# Nanobody substitutions against a dinitrogenase iron-molybdenum cofactor biosynthesis domain-containing protein from Hydrogenothermaceae

Target sequence: MKVAMPVKPSQDKYLLSSAFGKARFFLIYDLDSDSYEVVENKELSGRDAINLISSKGAKIVITNHIGGGAYRLLNELGLKAYFTESKNKPVDDVIKEYKDGKLKEITPQNFMLIPQHHHHHHRHGNHNH

Starting nanobody (numbered sequentially, like the target): QVKLEESGGGLVQAGGSLRLSCAASGSISSLIDVGWFRQAPGKEREFVADILLDDDRTYYADSVKGRFTIYRDNYKNTVYLQMNSLKPEDTAVYYCNAEDSRYGIDYWGQGTQVTVSS

Modelled complex:
Amino acid sequence: MKVAMPVKPSQDKYLLSSAFGKARFFLIYDLDSDSYEVVENKELSGRDAINLISSKGAKIVITNHIGGGAYRLLNELGLKAYFTESKNKPVDDVIKEYKDGKLKEITPQNFMLIPQHHHHHHRHGNHNH
Amino acid sequence: QVKLEESGGGLVQAGGSLRLSCAASGSISSLIDVGWFRQAPGKEREFVADILLDDDRTYYADSVKGRFTIYRDNYKNTVYLQMNSLKPEDTAVYYCNAEDSRYGIDYWGQGTQVTVSS
Repeated sequence: MKVAMPVKPSQDKYLLSSAFGKARFFLIYDLDSDSYEVVENKELSGRDAINLISSKGAKIVITNHIGGGAYRLLNELGLKAYFTESKNKPVDDVIKEYKDGKLKEITPQNFMLIPQHHHHHHRHGNHNH
Repeated sequence: QVKLEESGGGLVQAGGSLRLSCAASGSISSLIDVGWFRQAPGKEREFVADILLDDDRTYYADSVKGRFTIYRDNYKNTVYLQMNSLKPEDTAVYYCNAEDSRYGIDYWGQGTQVTVSS
């Protein structure tokens, strides 16, 4: 089984990135062999990143952050996503947390955490990007 | 290119408070986040707190949750770390850090010393 993570190089290690769609690199970890490969998200695009990691056989994504469009595509492709709370954590530590069952799965239910409602609440010129 | 400059460190008694500042300058439009790490002598650098620049979502290490607050000003060029209820184990050099999306690289400040005495 293969797990994908957005990463950045730091000396002789890889650390978890704070990004997903804007992450330059993804690490594809094979849980059976404890080997990995690193691939480049050259377009800095969430769609391209998900297609790339899926083409490498990833079934699981572990990330600190993920946007709505990226999550929807990941879910459509049948990949599962898990959340980890901190940036710059070494990949080996993240994999250990996953194996220990310590990571919370991102689901359609919990992904939509902050519905914008209500009546008297005003918009903040919310051009998200 | 981005430059990060920390300030606000110093000597404080246990139970006291300090506020650290990280001022970012240069080509900052591609930064994803700004955060804080710390390193005590002879120990590995450890994560403290982070704020994502797109939605102001915050994250904290368990050891500081409830005592430290990360936030930024209205100009979004300066990030603050409010440190309350300081303990001697919070003694470290505190580093500002930011990730750049274009090249997948980090920027680091020079560090500011925080010393918490008993």

All structures are computed, and each outcome comes from comparing predicted interfaces rather than from measurement.

## 1. I32→T + D50→A + S101→G

In the starting binder, I32 (CDR1) rests on target A19, D50 (CDR2) forms a salt bridge with target K87, and S101 (CDR3) lies against target K22. Replacing all three is predicted to be damaging, so the starting design remains the incumbent. The candidate has no reliable docking position. Alanine cannot pair with lysine, a plausible cost, although the substitutions are not separated.

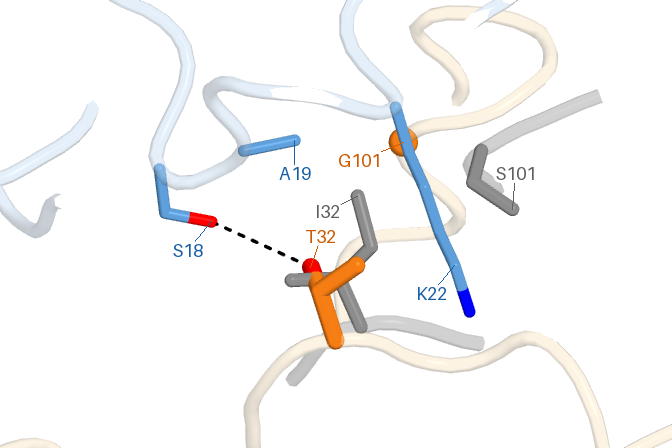
S101→G and I32→T near target S18, A19 and K22, with old side chains gray, new ones orange and target residues blue. The close-ups each come from a single predicted structure, whose polar contacts are dashed; the text follows the consensus of the predictions, so the two can differ.

## 2. R57→G + Y103→I

Binder R57 (CDR2) hydrogen-bonds to target H65, whereas Y103 (CDR3) makes no persistent contact. This pair is predicted to be damaging and is dropped. No dependable complex emerges, perhaps because glycine leaves no side chain to meet target H65.

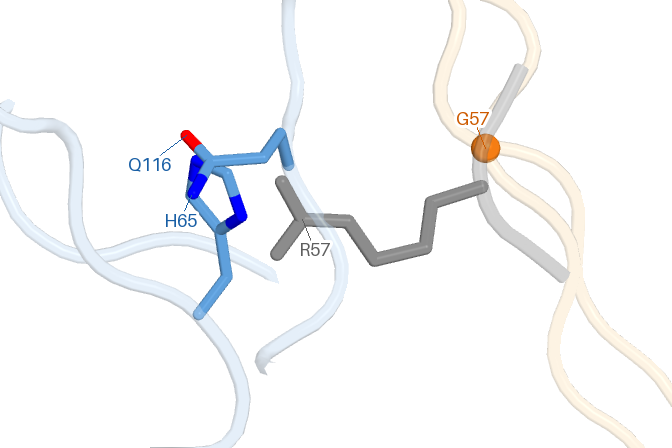
R57→G beside target H65 and Q116.

## 3. R57→Y + S101→N + D106→E

Alongside binder R57 and S101, which contact target H65 and K22, this candidate changes D106 (CDR3), a salt-bridge partner of target K8. The combination is predicted to be advantageous and becomes the incumbent.

Y57 packs against target H65 and P115. N101 touches target L44 and makes a backbone hydrogen bond to target R24. E106 keeps the salt bridge and adds a hydrogen bond to target N88, while binder I32 leaves target A19. An aromatic face suits histidine and proline rings, and glutamate reaches farther than aspartate, so several substitutions may contribute.

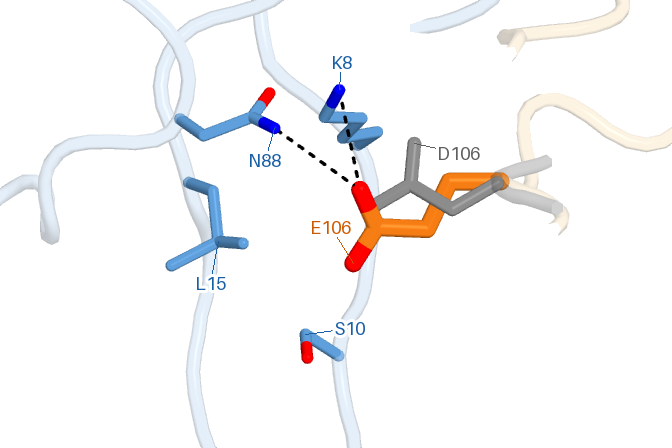
D106→E among target K8, S10, L15 and N88.

## 4. D56→G + Y59→H

Both positions are in CDR2, where binder D56 has no stable contact and Y59 grazes target E85 and K87. The prediction is that the pair is advantageous, and it is carried forward.

G56 only brushes target H121, and H59 target F83 and E85, but the binder shifts. Its D50 and D55 gain hydrogen bonds to target S18 and H65, respectively, and Y57 reaches target Q116. Binder D50 loses its packing on target K87, and E99 a hydrogen bond to target S18. Glycine's flexibility may let the loop settle differently.

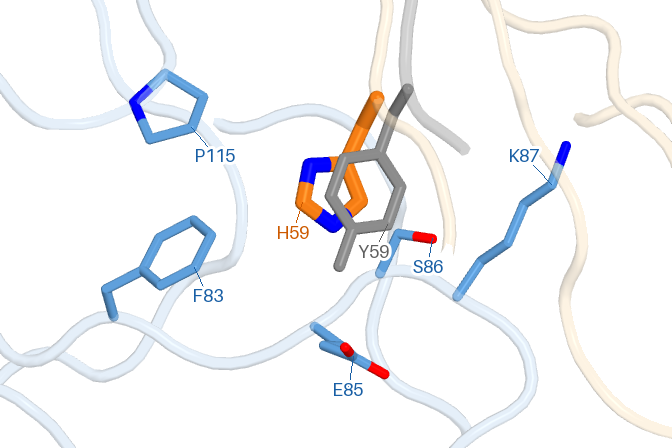
Y59→H near target F83, E85, S86, K87 and P115.

## 5. Y57→S + E106→D

Binder Y57 covers target H65, P115 and Q116 and hydrogen-bonds to the P115 backbone. Binder E106 pairs with target K8 and hydrogen-bonds to target S10. Shortening both is predicted to be severely damaging, and the incumbent stands.

S57 makes only glancing contacts, whereas D106 retains the salt bridge and hydrogen-bonds to target N88 instead. Loss of the aromatic packing is therefore the likelier cause.

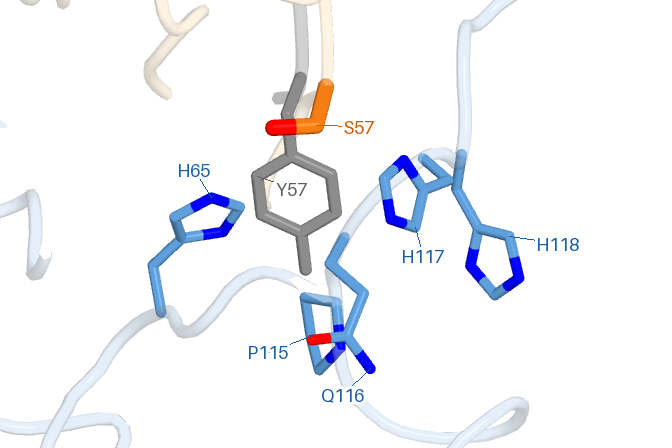
Y57→S beside target H65, P115, Q116, H117 and H118.

## 6. D33→G + N101→F

Binder D33 (CDR1) hydrogen-bonds to target S18 and forms a salt bridge with target K87. Binder N101 bonds to the backbone of target K22 and also contacts R24 and L44. The candidate, predicted to be highly damaging, is set aside. It cannot be placed with confidence, possibly because neither new residue offers side-chain hydrogen bonds.

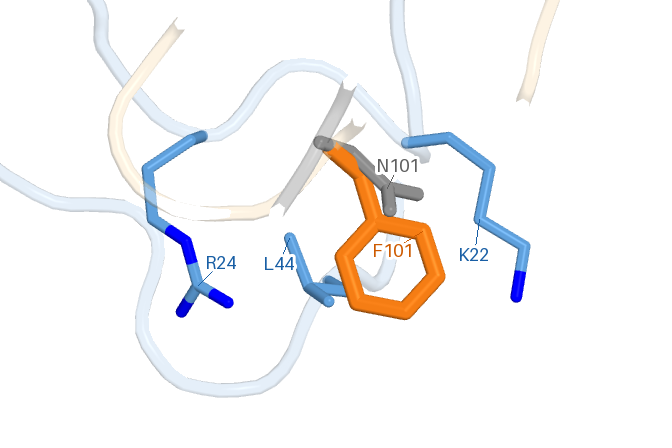
N101→F near target K22, R24 and L44.

## 7. D54→N + Y57→K + E106→A

Binder D54 (CDR2) skims target K22, Y57 packs on target H65, P115 and Q116, and E106 pairs with target K8. Together the substitutions are predicted to be very damaging and are not kept. The binding mode is unresolved. Removing two acids and adding a lysine probably suits this lysine-bearing surface poorly, and the aromatic ring is also gone.

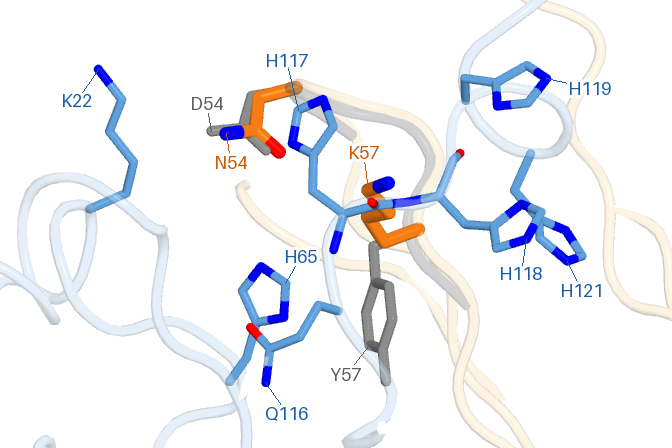
Y57→K and D54→N, overlaid on the incumbent's pose, with target K22, H65, Q116, H117, H118, H119 and H121.

## 8. D55→N + N101→Q

Binder D55 (CDR2) hydrogen-bonds to target H65, and N101 to target K22 and R24. Although chemically conservative, the pair is predicted to be strongly damaging, leaving the incumbent in place. No trustworthy pose results. The charge at 55 or the side-chain length at 101 may matter.

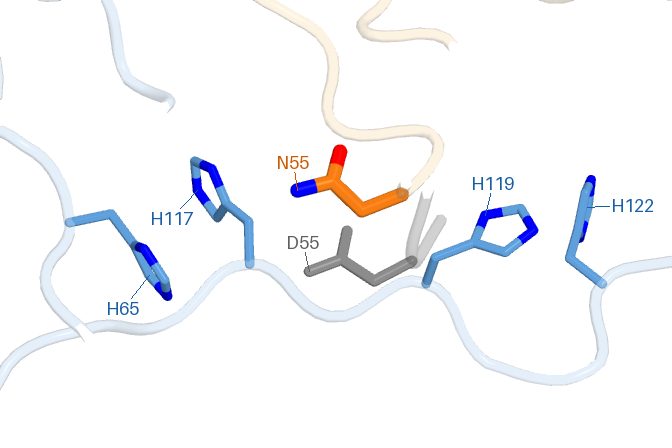
D55→N near target H65, H117, H119 and H122.

## 9. V34→L + G56→N + R102→K

Binder V34 (CDR1) has no lasting contact, while G56 and R102 (CDR3) lightly touch target H121 and R24, respectively. This set is predicted to be damaging and is rejected.

L34 and N56 make no consistent contact, and K102 stays marginal. The binder moves, and its I32 loses target K22, while D50 and E99 regain the contacts lost in candidate 4. That partial reversal suggests that glycine at 56 influences the pose.

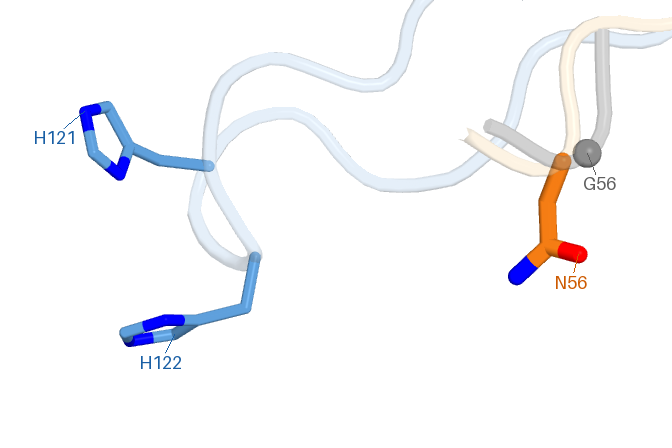
G56→N beside target H121 and H122.

## 10. Y57→N + N101→T

Binder Y57 lies across target H65, P115 and Q116, and N101 engages target K22, R24 and L44. Exchanging both is predicted to be severely damaging, so neither change is retained. The model finds no convincing complex. Asparagine lacks tyrosine's broad face, and branched threonine may not reproduce the hydrogen bonding at 101.

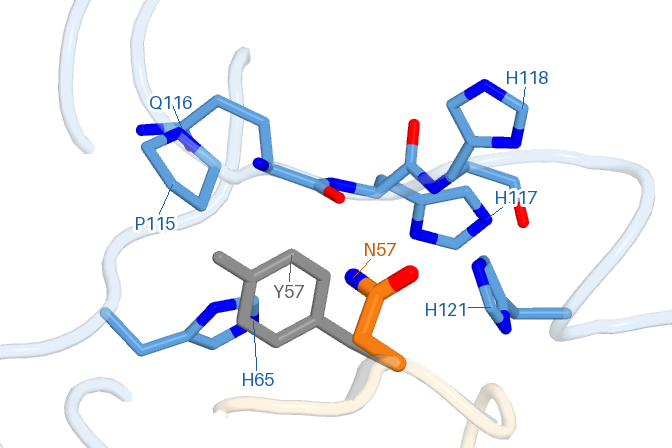
Y57→N, overlaid on the incumbent's pose, with target H65, P115, Q116, H117, H118 and H121.

## 11. D54→S + Y57→L

Binder D54 is at the edge of target K22, and Y57 both packs on and hydrogen-bonds to target P115. A strongly damaging effect is predicted, and the incumbent is unchanged. Docking is again uncertain. Hydrophobicity alone may be insufficient at 57, though the lost acid at 54 could contribute.

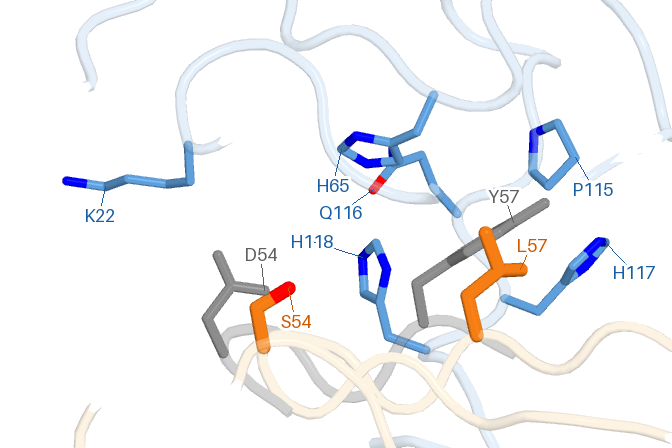
Y57→L and D54→S with target K22, H65, P115, Q116, H117 and H118.

## 12. E99→Q + I105→L

In CDR3, binder E99 forms a salt bridge with target K8 and hydrogen-bonds to target S17 and the S18 backbone, while I105 grazes target P9. These substitutions are predicted to be highly damaging and are discarded. No credible pose remains. Glutamine keeps glutamate's shape without its charge, making the salt bridge the leading suspect.

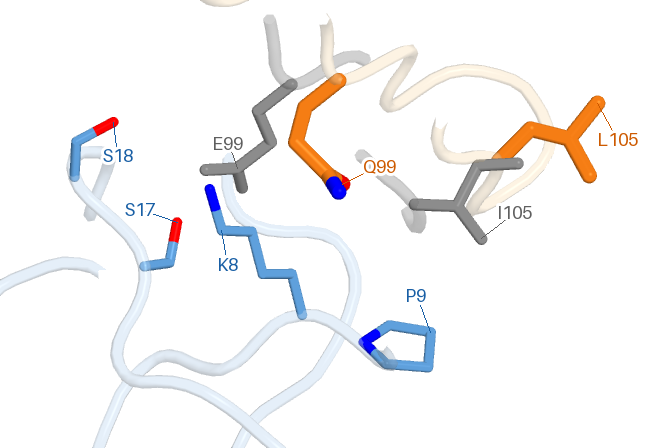
E99→Q and I105→L near target K8, P9, S17 and S18.

## 13. L52→D + G56→A + T58→Y

Within CDR2, binder L52 packs against target S18 and H65, G56 brushes target H121, and T58 hydrogen-bonds to that same histidine. Predicted to be very damaging, the trio is not adopted. Its placement is unreliable. A charge at a packed position, a stiffer loop or added bulk could each be responsible.

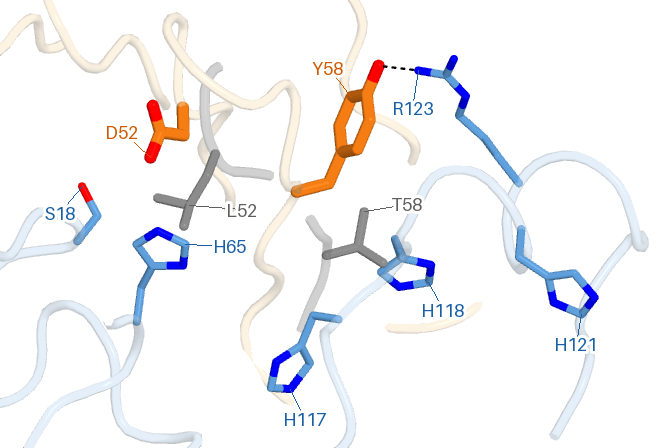
T58→Y and L52→D with target S18, H65, H117, H118, H121 and R123.

## 14. D54→I + G104→A

Binder D54 makes slight contact with target K22, as G104 (CDR3) does with target K8, P9, R24 and F25. The pair is predicted to be damaging, and the incumbent holds.

I54 now packs on target K22, and A104 on target P9, R24 and F25. Binder E99 gains a hydrogen bond to target S18, but D50 and E106 lose theirs to target S18 and S10, respectively. The extra packing apparently does not offset the lost charge and polar contacts.

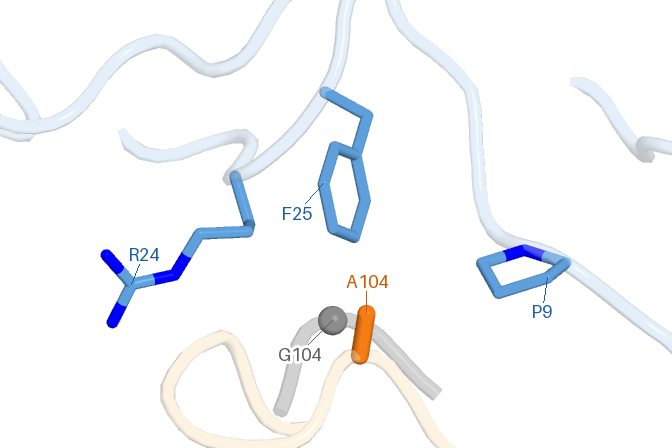
G104→A beside target P9, R24 and F25.

## 15. L53→F + R102→E

Binder L53 (CDR2) has no regular target contact, and R102 just reaches target R24. This candidate is predicted to be advantageous and replaces the incumbent.

F53 still makes no steady contact, and E102 remains marginal. As the pose shifts, binder D54 packs on target K22 and I105 on target P9, while D50 loses its hydrogen bond to target S18. Reversing the charge near target R24 may relieve repulsion, but direct contacts do not explain the gain.

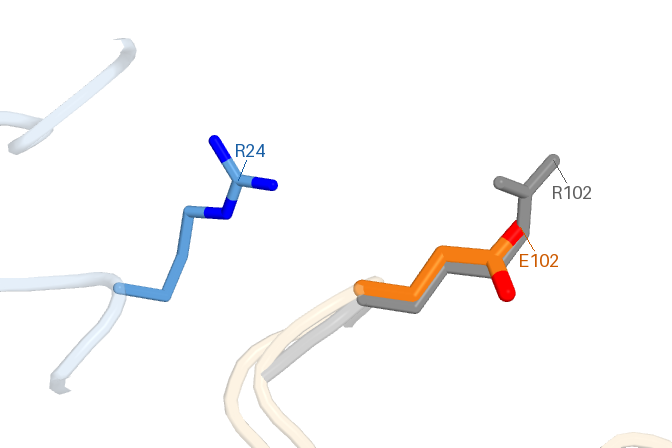
R102→E beside target R24.

## Final design and target preferences

Candidate 15 is the best overall, carrying L53→F + D56→G + R57→Y + Y59→H + S101→N + R102→E + D106→E. It is predicted to be greatly improved over the start, with moderate confidence in the interface.

Final sequence: QVKLEESGGGLVQAGGSLRLSCAASGSISSLIDVGWFRQAPGKEREFVADILFDDGYTHYADSVKGRFTIYRDNYKNTVYLQMNSLKPEDTAVYYCNAEDNEYGIEYWGQGTQVTVSS

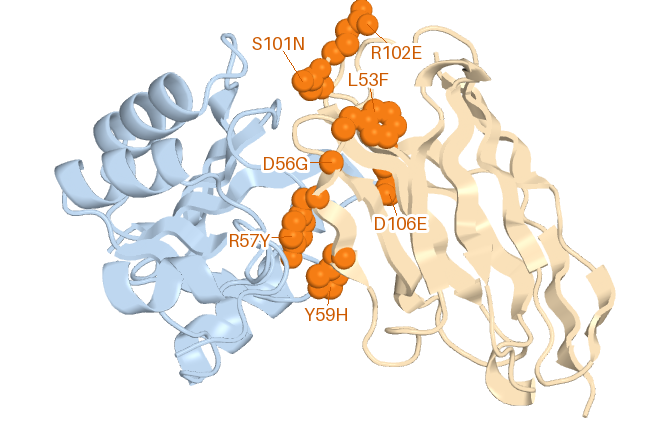
The final complex, with the target pale blue, the binder pale orange and side chains that differ from the start as orange spheres.

Because substitutions always came in groups, individual preferences are inferred. The predictions favor binder acids facing the target's lysines: E99 and E106 at K8, D50 at K87 and D54 at K22. They also favor hydrogen bonds from binder D33 to target S18 and from binder D55 to target H65.

Tyrosine is preferred at binder position 57, against target H65 and P115 to H117, with leucine at 52 packing alongside. Asparagine suits binder position 101, beside target K22, R24 and L44, and glycine appears to suit 56. The predictions argue against neutralizing the interface acids, removing the ring at 57, or trading polar contacts for nonpolar packing.